Engineer: The target is the protein with UniProt accession Q58102: LMDVHVLFSGGKDSSLSAVILKKLGYNPHLITINFGVIPSYKLAEETAKILGFKHKVITLDRKIVEKAADMIIEHKYPGPAIQYVHKTVLEILADEYSILADGTRRDDRVPKLSYSEIQSLEMRKNIQYITPLMGFGYKTLRHLASEFFILEEIKSGTKLSSDYEAEIRHILKERGESPEKYFPEHKQTRVVGLKKEI

The starting binder is an antibody Fv: VH: EVQLVESGGGLVKPGGSLRLSCAASGFTFSDYYMSWVRQTPEKRLEWVAWISTRGSNIYFPDSVQGRFTISRDNAKNSLYLQMNSLRAEDTAVYYCAREPWYDEEYFDYWGQGTTVTVSS VL: DIVMTQTPLSLSVTPGQPASISCKSSQSLLHYQGRTYLNWYLQKPGQSPQLLIYKVSNRFSGVPDRFSGSGSGTDFTLKISRVEAEDVGVYYCMQSIQLPYTFGGGTKVEIK

Modelled complex:
């Protein structure tokens, strides 16, 4: 089995990507990124146990998300900052791992690498970058997720999440900003159980 | 065919309580988020409660927080709204509404509604 | 809370003519991932609300193609290309980017 390292938040999309890769014959290893600001990875650890995949928390330089906060304050919109963080994480992980994956969907705008950005990453780092959900529309993703998962929705500001947003919100608050100005208190999801064996 | 049927409405005095029920059929109830939405006599729509597929997460607006309780019984395909400390401004037609769970944050089907009148 | 403002409050339309309804939000309904959470409902006389359009421009199953939605950020429009008798009722916009979900005040559409 080929090992694949999956950027993992414990949400429905990154979980579904790992399941699909397992069904395709890969051996998924889940990676949750932390920046040392708050222990945002704990819910992802719980979900990884539920899924039964190996899981690792990698702590990266806090400066990455401090720059993201700077970008948000300057531009008044979080999209470019989230994109910057995701690309930086991929660049760093590409130095260590030869096959990377994440939960990017066809209908996502950010974070999402363009075709040319994917080619550049793969060629410069001599890796494969896999986005298993890109070939599926909404109805298929909903069907697949409903076959495997029991989901819980949380507001993004009420419980810790394992995506980049939680730590960036914390830094904004430290700087006297209101994170709600930039990040809506939108519902987020996590996988809390399985309906069926993987 | 998706069906949602509310019951339990009626006339109640201020400070009183009512329990509303919503019976679901024609779909896998446990795969959906559910909400209660009310329509005031002025025809304004107001969301008043949300519950996750397993009932582990529940949300209310400030206007009813601490007075209303939402619950579901997935074995009976039923949704409930317990309304306590009722006020005149709670007078409305109460609908149960179904929300698809996969990033589809809208109400795709609504029940017929049940009328609650809070009057002395 | 996000305030949703609809205009006009009522609209009287000659059958077969177009109609346009505006909905404005007090803050952007665009999530940074690229999805915009603005939905439209129709409540026909004597009926409960029914979904017409979700996430700005997606027609719900069974909704005629004479209904279309557009807009971005804070400004949204529902258009009916040729109003028919069955289109009478009250139209509501709703934001679902965050809780509490909030609705516009409604636009009553009538036939002249």
């Amino acid at each position: 089995l080929m090992d694949v390292h999956v950027l993992f938040s414990g949400g429905k999309d990154s979980s579904l990507s790992a399941v699909i890769l397992k069904k395709l014959g890969y051996n998924p290893h889940l990676i949750t990124i932390n920046f040392g600001v708050i222990p945002s990875y704990k819910l992802a650890e719980e979900t990884a146990k539920i899924l039964g995949f190996k899981h690792k928390v990698i702590t990266l330089d806090r400066k990455i998300v401090e720059k993201a906060a700077d970008m948000i304050i300057e531009h008044k919109y979080p999209g470019p900052a989230i994109q910057y963080v995701h690309k930086t994480v991929l660049e760093i992980l590409a130095d260590e791992y030869s096959i990377l994956a994440d939960g990017t969907r066809r209908d996502d705008r950010v974070p999402k690498l363009s075709y040319s950005e994917i080619q550049s990453l793969e060629m410069r780092k001599n890796i494969q970058y896999i986005t298993p959900l890109m070939g599926f529309g909404y109805k298929t993703l909903r069907h697949l997720a409903s076959e495997f998962f029991i989901l819980e929705e949380i507001k993004s500001g009420t419980k810790l999440s394992s995506d980049y947003e939680a730590e960036i919100r914390h830094i904004l608050k430290e700087r006297g900003e209101s994170p709600e100005k930039y990040f809506p208190e939108h519902k987020q999801t996590r996988v809390v159980g399985l309906k069926k064996e993987i | 065919e998706v069906q949602l049927v509310e019951s339990g409405g009626g006339l109640v005095k201020p400070g009183g309580s009512l329990r509303l029920s919503c019976a679901a059929s024609g779909f896998t109830f446990s795969d959906y988020y559910m909400s209660w939405v009310r329509q005031t006599p002025e025809k304004r729509l107001e969301w008043v409660a949300w519950i996750s597929t397993r009932g582990s997460n529940i949300y209310f607006p400030d206007s009813v927080q601490g007075r209303f309780t939402i619950s579901r019984d997935n074995a009976k395909n039923s949704l409930y709204l317990q309304m306590n400390s009722l006020r005149a401004e709670d007078t409305a037609v109460y609908y149960c509404a179904r929300e698809p769970w996969y990033d589809e944050e809208y109400f795709d089907y609504w029940g017929q509604g049940t009328t609650v009148t809070v009057s002395s | 809370d996000i305030v949703m403002t609809q205009t006009p409050l009522s609209l009287s339309v000659t059958p077969g003519q177009p109609a346009s309804i505006s909905c404005k939000s007090s803050q952007s309904l665009l999530h940074y991932q690229g999805r915009t959470y603005l939905n439209w409902y129709l409540q026909k006389p004597g009926q409960s609300p029914q979904l017409l359009i979700y996430k700005v421009s997606n027609r719900f199953s069974g909704v005629p193609d004479r209904f279309s939605g557009s807009g971005s950020g804070t400004d949204f429009t529902l258009k009916i290309s040729r109003v028919e008798a069955e289109d009478v009722g009250v139209y509501y916009c709703m934001q679902s980017i965050q809780l509490p979900y909030t609705f516009g005040g409604g636009t009553k559409v009538e036939i002249k």

How does it sit?

Analyst: With each chain numbered sequentially, heavy-chain CDR-H3 lies against target Lys12, Arg105 and the helix around Arg142, while CDR-H2 follows the target strand from Ile150 to Lys155. Light-chain CDR-L1 reaches target Tyr77 and Asp107, and both chains meet target His186 and Lys187. The structures are computed, not measured, and each change in binding reflects how a prediction rates that variant's interface.

Engineer: What does heavy-chain Glu104Tyr with light-chain Tyr37Gln do?

Analyst: It scores far below the start, which remains the incumbent. Heavy-chain Glu104 originally rests on target Tyr138, and light-chain Tyr37 on target His186. The variant cannot be placed reliably, so its contacts are unknown and neither substitution can be singled out.

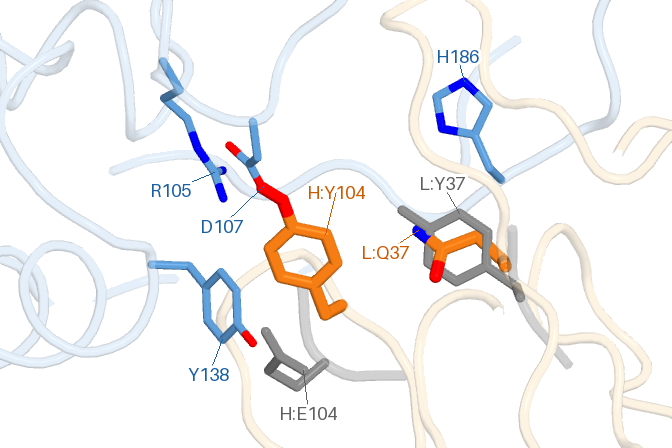
Heavy-chain Glu104Tyr and light-chain Tyr37Gln, with old side chains gray, new ones orange, and target residues including Tyr138 and His186 blue. The close-ups each come from a single predicted structure, whose polar contacts are dashed; some don't hold up in repeat predictions, and the text doesn't count them.

Engineer: And heavy-chain Arg54Lys/Asn57Thr?

Analyst: The predicted effect is positive, making this the incumbent. Lysine lies against target Ile150 as arginine does, and threonine keeps the hydrogen bond to the backbone of target Glu153. These preserved contacts don't explain the gain, though new light-chain bonds to the backbone of target Asp107 and Val110 may contribute.

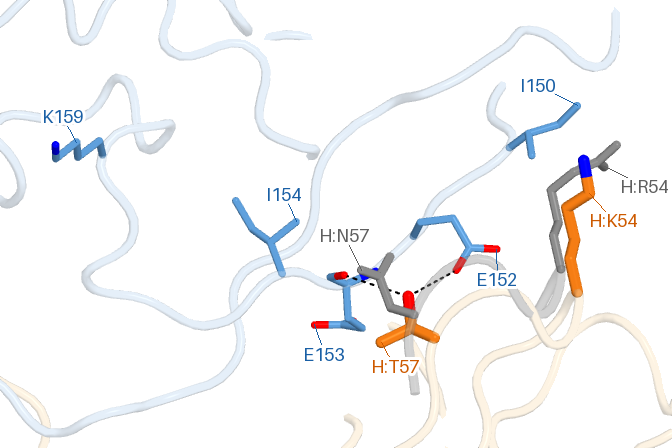
Heavy-chain Arg54Lys/Asn57Thr beside target Ile150, Glu152 and Glu153.

Engineer: What about heavy-chain Glu105Thr?

Analyst: It scores level with the incumbent and is not kept. Glutamate hydrogen-bonds to target His186 and forms a salt bridge with target Lys187, whereas threonine only grazes them. That bridge seems dispensable, perhaps because heavy-chain Glu99 also pairs with the lysine.

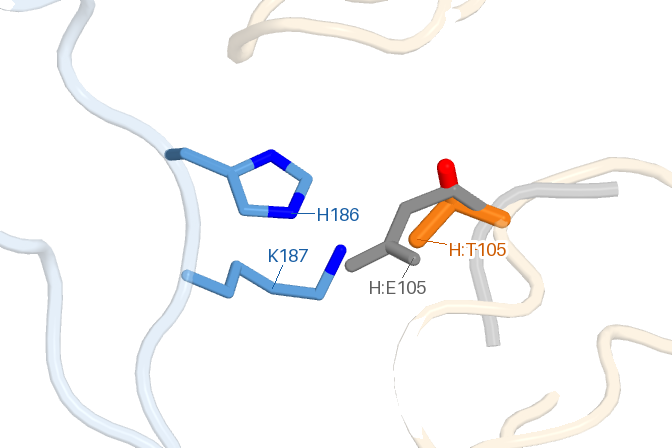
Heavy-chain Glu105Thr with target His186 and Lys187.

Engineer: And heavy-chain Glu105Asp with light-chain Arg35Ala?

Analyst: That design underperforms in silico and is dropped. Aspartate keeps both of glutamate's bonds but sits near the like charge of target Glu153. Alanine gives up arginine's salt bridges to target Asp107 and Asp108. Either change could be responsible.

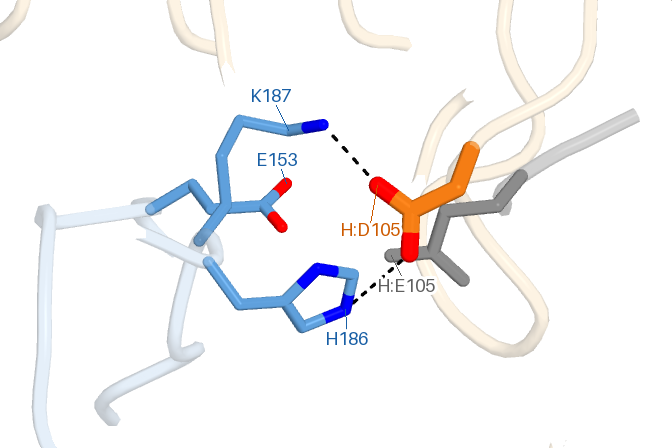
Heavy-chain Glu105Asp with target Glu153, His186 and Lys187.

Engineer: How does heavy-chain Ser35Asn/Lys54Arg fare?

Analyst: It is a better predicted binder and becomes the incumbent. Heavy-chain position 35 has no stable target contact either way, and the restored arginine touches target Ile150 just as lysine does, so the contacts leave this unexplained.

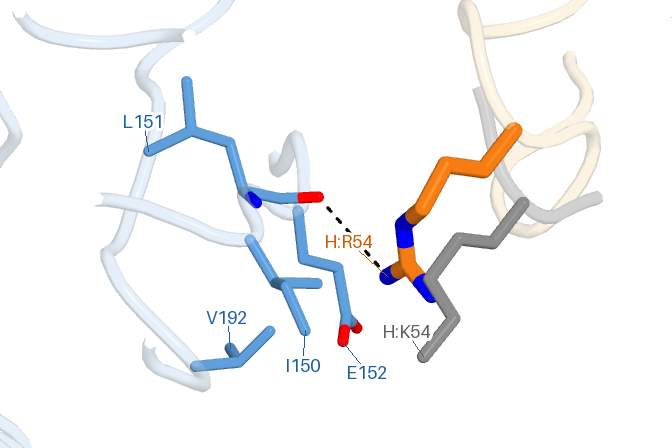
Heavy-chain Lys54Arg near target Ile150, Leu151 and Glu152.

Engineer: What of heavy-chain Thr57Lys/Tyr102Trp/Glu104Trp?

Analyst: The predicted effect is probably negative, so the incumbent stays. Lysine loses threonine's bond to the backbone of target Glu153. Both tryptophans lean on target Tyr138, but tyrosine's hydrogen bond to target Asp13 is gone. The added bulk may not repay those lost bonds.

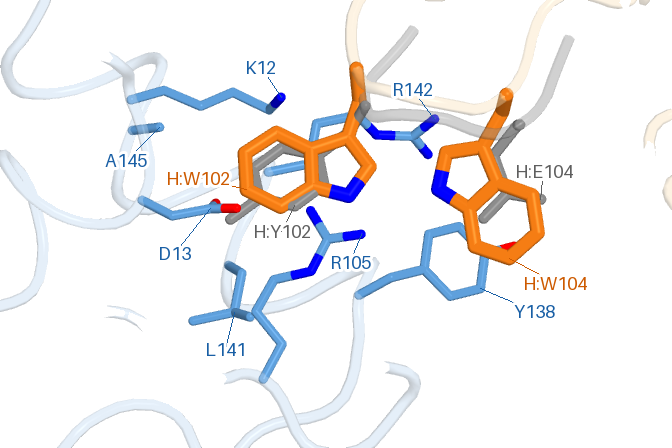
Heavy-chain Tyr102Trp/Glu104Trp among target Lys12, Asp13, Tyr138 and Arg142.

Engineer: And heavy-chain Trp101Gln?

Analyst: It outperforms the incumbent in silico and replaces it. Tryptophan covers target Arg142, Ala145 and Leu151, while glutamine touches only the leucine. Meanwhile, heavy-chain Ser52 gains a hydrogen bond to target Glu152, and heavy-chain Glu104 reaches target Arg142. A smaller, polar side chain may let its neighbours settle better.

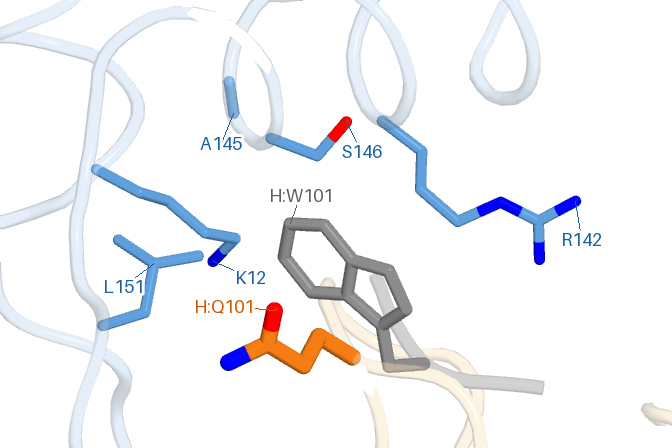
Heavy-chain Trp101Gln beside target Arg142, Ala145 and Leu151.

Engineer: What happens with heavy-chain Tyr102Phe/Asp103Glu?

Analyst: This is a poorer predicted binder and is set aside. Phenylalanine lacks the hydroxyl that bonds to target Asp13, while glutamate retains aspartate's salt bridges to target Lys12 and Arg105. Heavy-chain Ser52 and Ser56 both lose their bonds to target Glu152, suggesting a shift that spreads beyond CDR-H3.

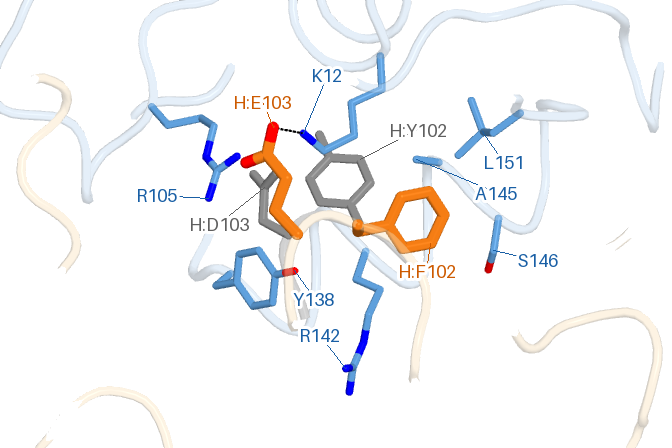
Heavy-chain Tyr102Phe/Asp103Glu with target Lys12, Arg105 and Arg142.

Engineer: And heavy-chain Gln101Trp with light-chain Leu30Phe?

Analyst: The predicted effect is strongly negative, and the incumbent holds. Tryptophan again extends from target Leu151 onto the helix, and phenylalanine presses on target Tyr77, which leucine only brushes. Yet the same two bonds to target Glu152 vanish. This fits a preference for glutamine, although the light-chain substitution may share the cost.

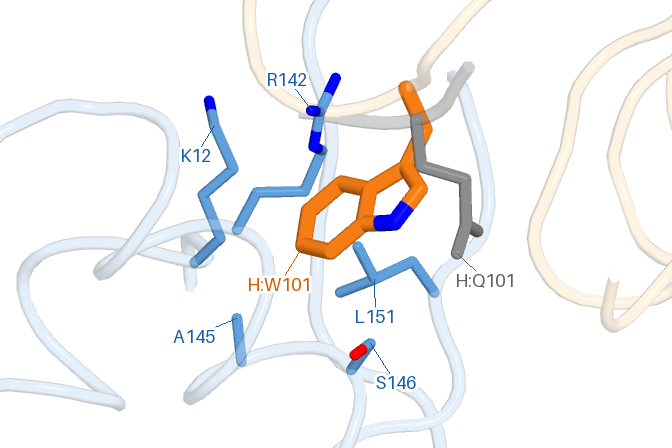
Heavy-chain Gln101Trp near target Arg142, Ala145, Ser146 and Leu151.

Engineer: What does heavy-chain Tyr102Phe do alone?

Analyst: Its predicted effect is about neutral, so tyrosine stays. The bond to target Asp13 goes, but the ring still sits against target Lys12, Leu141, Arg142 and Ala145. The hydroxyl appears optional, which points to heavy-chain Asp103Glu, alone or in combination, as the liability in the earlier pair.

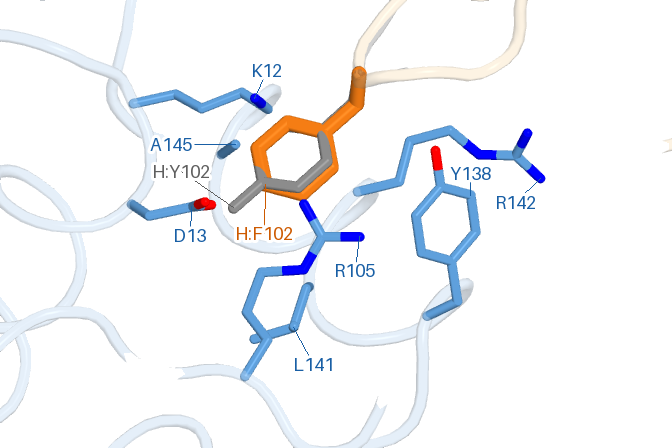
Heavy-chain Tyr102Phe among target Lys12, Asp13, Tyr138 and Leu141.

Engineer: And heavy-chain Tyr102Phe with light-chain Gln27Lys?

Analyst: It roughly ties the incumbent in silico and is not adopted. The ring keeps its packing, and lysine bonds to the backbone of target Glu180, where glutamine has no lasting contact. That extra bond brings no evident benefit.

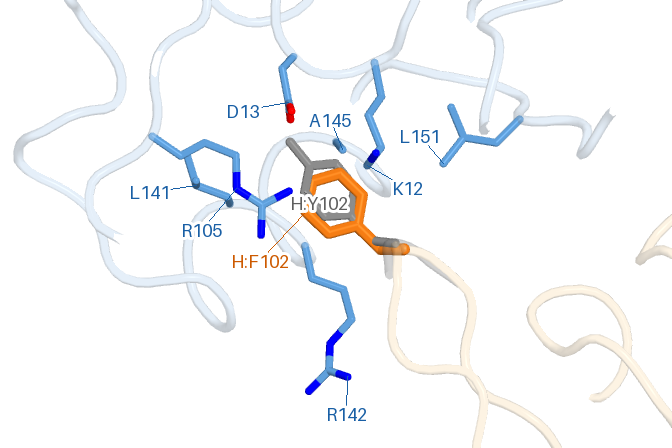
Heavy-chain Tyr102Phe with target Asp13, Leu141, Arg142 and Ala145.

Engineer: How about heavy-chain Asp103Ser?

Analyst: It scores about the same, leaving the incumbent in place. Serine trades salt bridges with target Lys12 and Arg105 for a hydrogen bond to that lysine and a backbone bond to target Tyr138. It also removes a negative charge near target Asp13, which may help balance the loss.

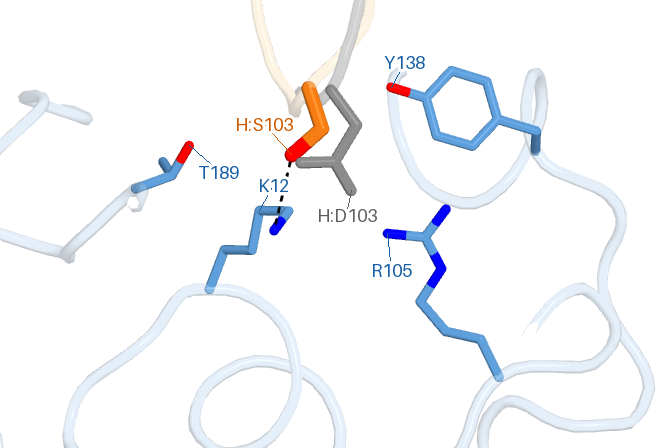
Heavy-chain Asp103Ser beside target Lys12, Arg105 and Tyr138.

Engineer: And heavy-chain Ser52Asn?

Analyst: This design scores slightly above the incumbent and takes over. Serine bonds to target Glu152, whereas asparagine bonds to and rests against target Glu153. The longer amide may fit this acidic strand a little better.

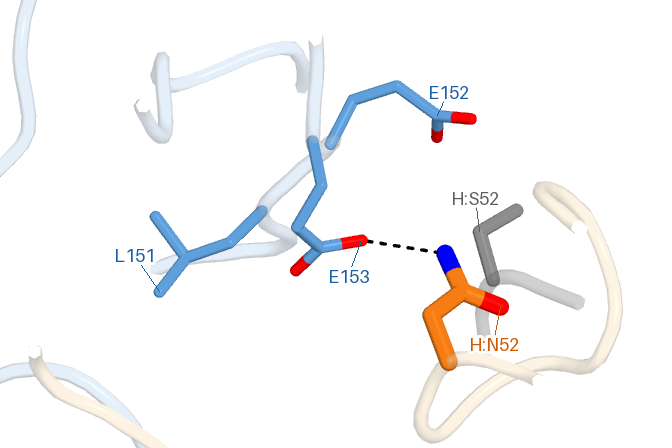
Heavy-chain Ser52Asn with target Leu151, Glu152 and Glu153.

Engineer: What does heavy-chain Tyr32Glu/Asn52Asp do?

Analyst: It underperforms in silico and is discarded. Glutamate forms a salt bridge with target Arg142, which tyrosine hardly reaches. Aspartate, however, loses the bond to target Glu153 and puts a negative charge beside target Glu152. That repulsion plausibly outweighs the bridge, though neither substitution is seen alone.

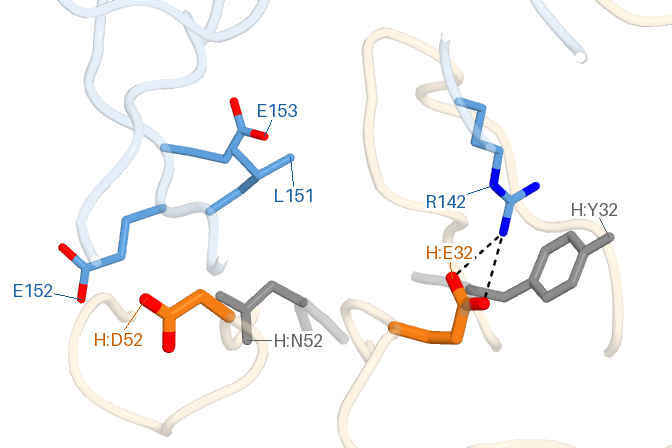
Heavy-chain Tyr32Glu/Asn52Asp near target Arg142, Glu152 and Glu153.

Engineer: Which design comes out best overall?

Analyst: The one carrying heavy-chain Ser35Asn/Ser52Asn/Asn57Thr/Trp101Gln and an unchanged light chain: VH: EVQLVESGGGLVKPGGSLRLSCAASGFTFSDYYMNWVRQTPEKRLEWVAWINTRGSTIYFPDSVQGRFTISRDNAKNSLYLQMNSLRAEDTAVYYCAREPQYDEEYFDYWGQGTTVTVSS VL: DIVMTQTPLSLSVTPGQPASISCKSSQSLLHYQGRTYLNWYLQKPGQSPQLLIYKVSNRFSGVPDRFSGSGSGTDFTLKISRVEAEDVGVYYCMQSIQLPYTFGGGTKVEIK

It is a far better predicted binder than the start, with moderate confidence in its modelled interface.

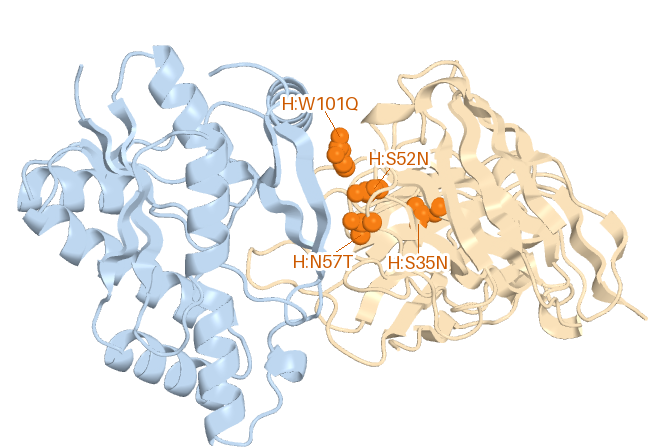
The final complex, with the target pale blue, the binder pale orange and side chains that differ from the start as orange spheres.

Engineer: So what does this target want from a binder?

Analyst: The predictions favor neutral hydrogen-bonding side chains facing target Glu152 and Glu153, here heavy-chain Asn52, Ser56 and Thr57, with heavy-chain Arg54 supplying a salt bridge. In heavy-chain CDR-H3, they favor glutamine over tryptophan at 101, accept tyrosine or phenylalanine at 102, and tolerate serine at 103 or threonine at 105.

The best design also keeps light-chain Tyr32 on target Pro78, Ile82 and Phe183, light-chain Arg35 paired with target Asp107 and Asp108, and light-chain Tyr37 on target His186, though none is tested alone.

With the caution that the evidence comes from combined substitutions, the predictions argue against removing light-chain Arg35 or Tyr37, and against an acid at heavy-chain 52, a longer acid at heavy-chain 103 or a large aromatic at heavy-chain 104.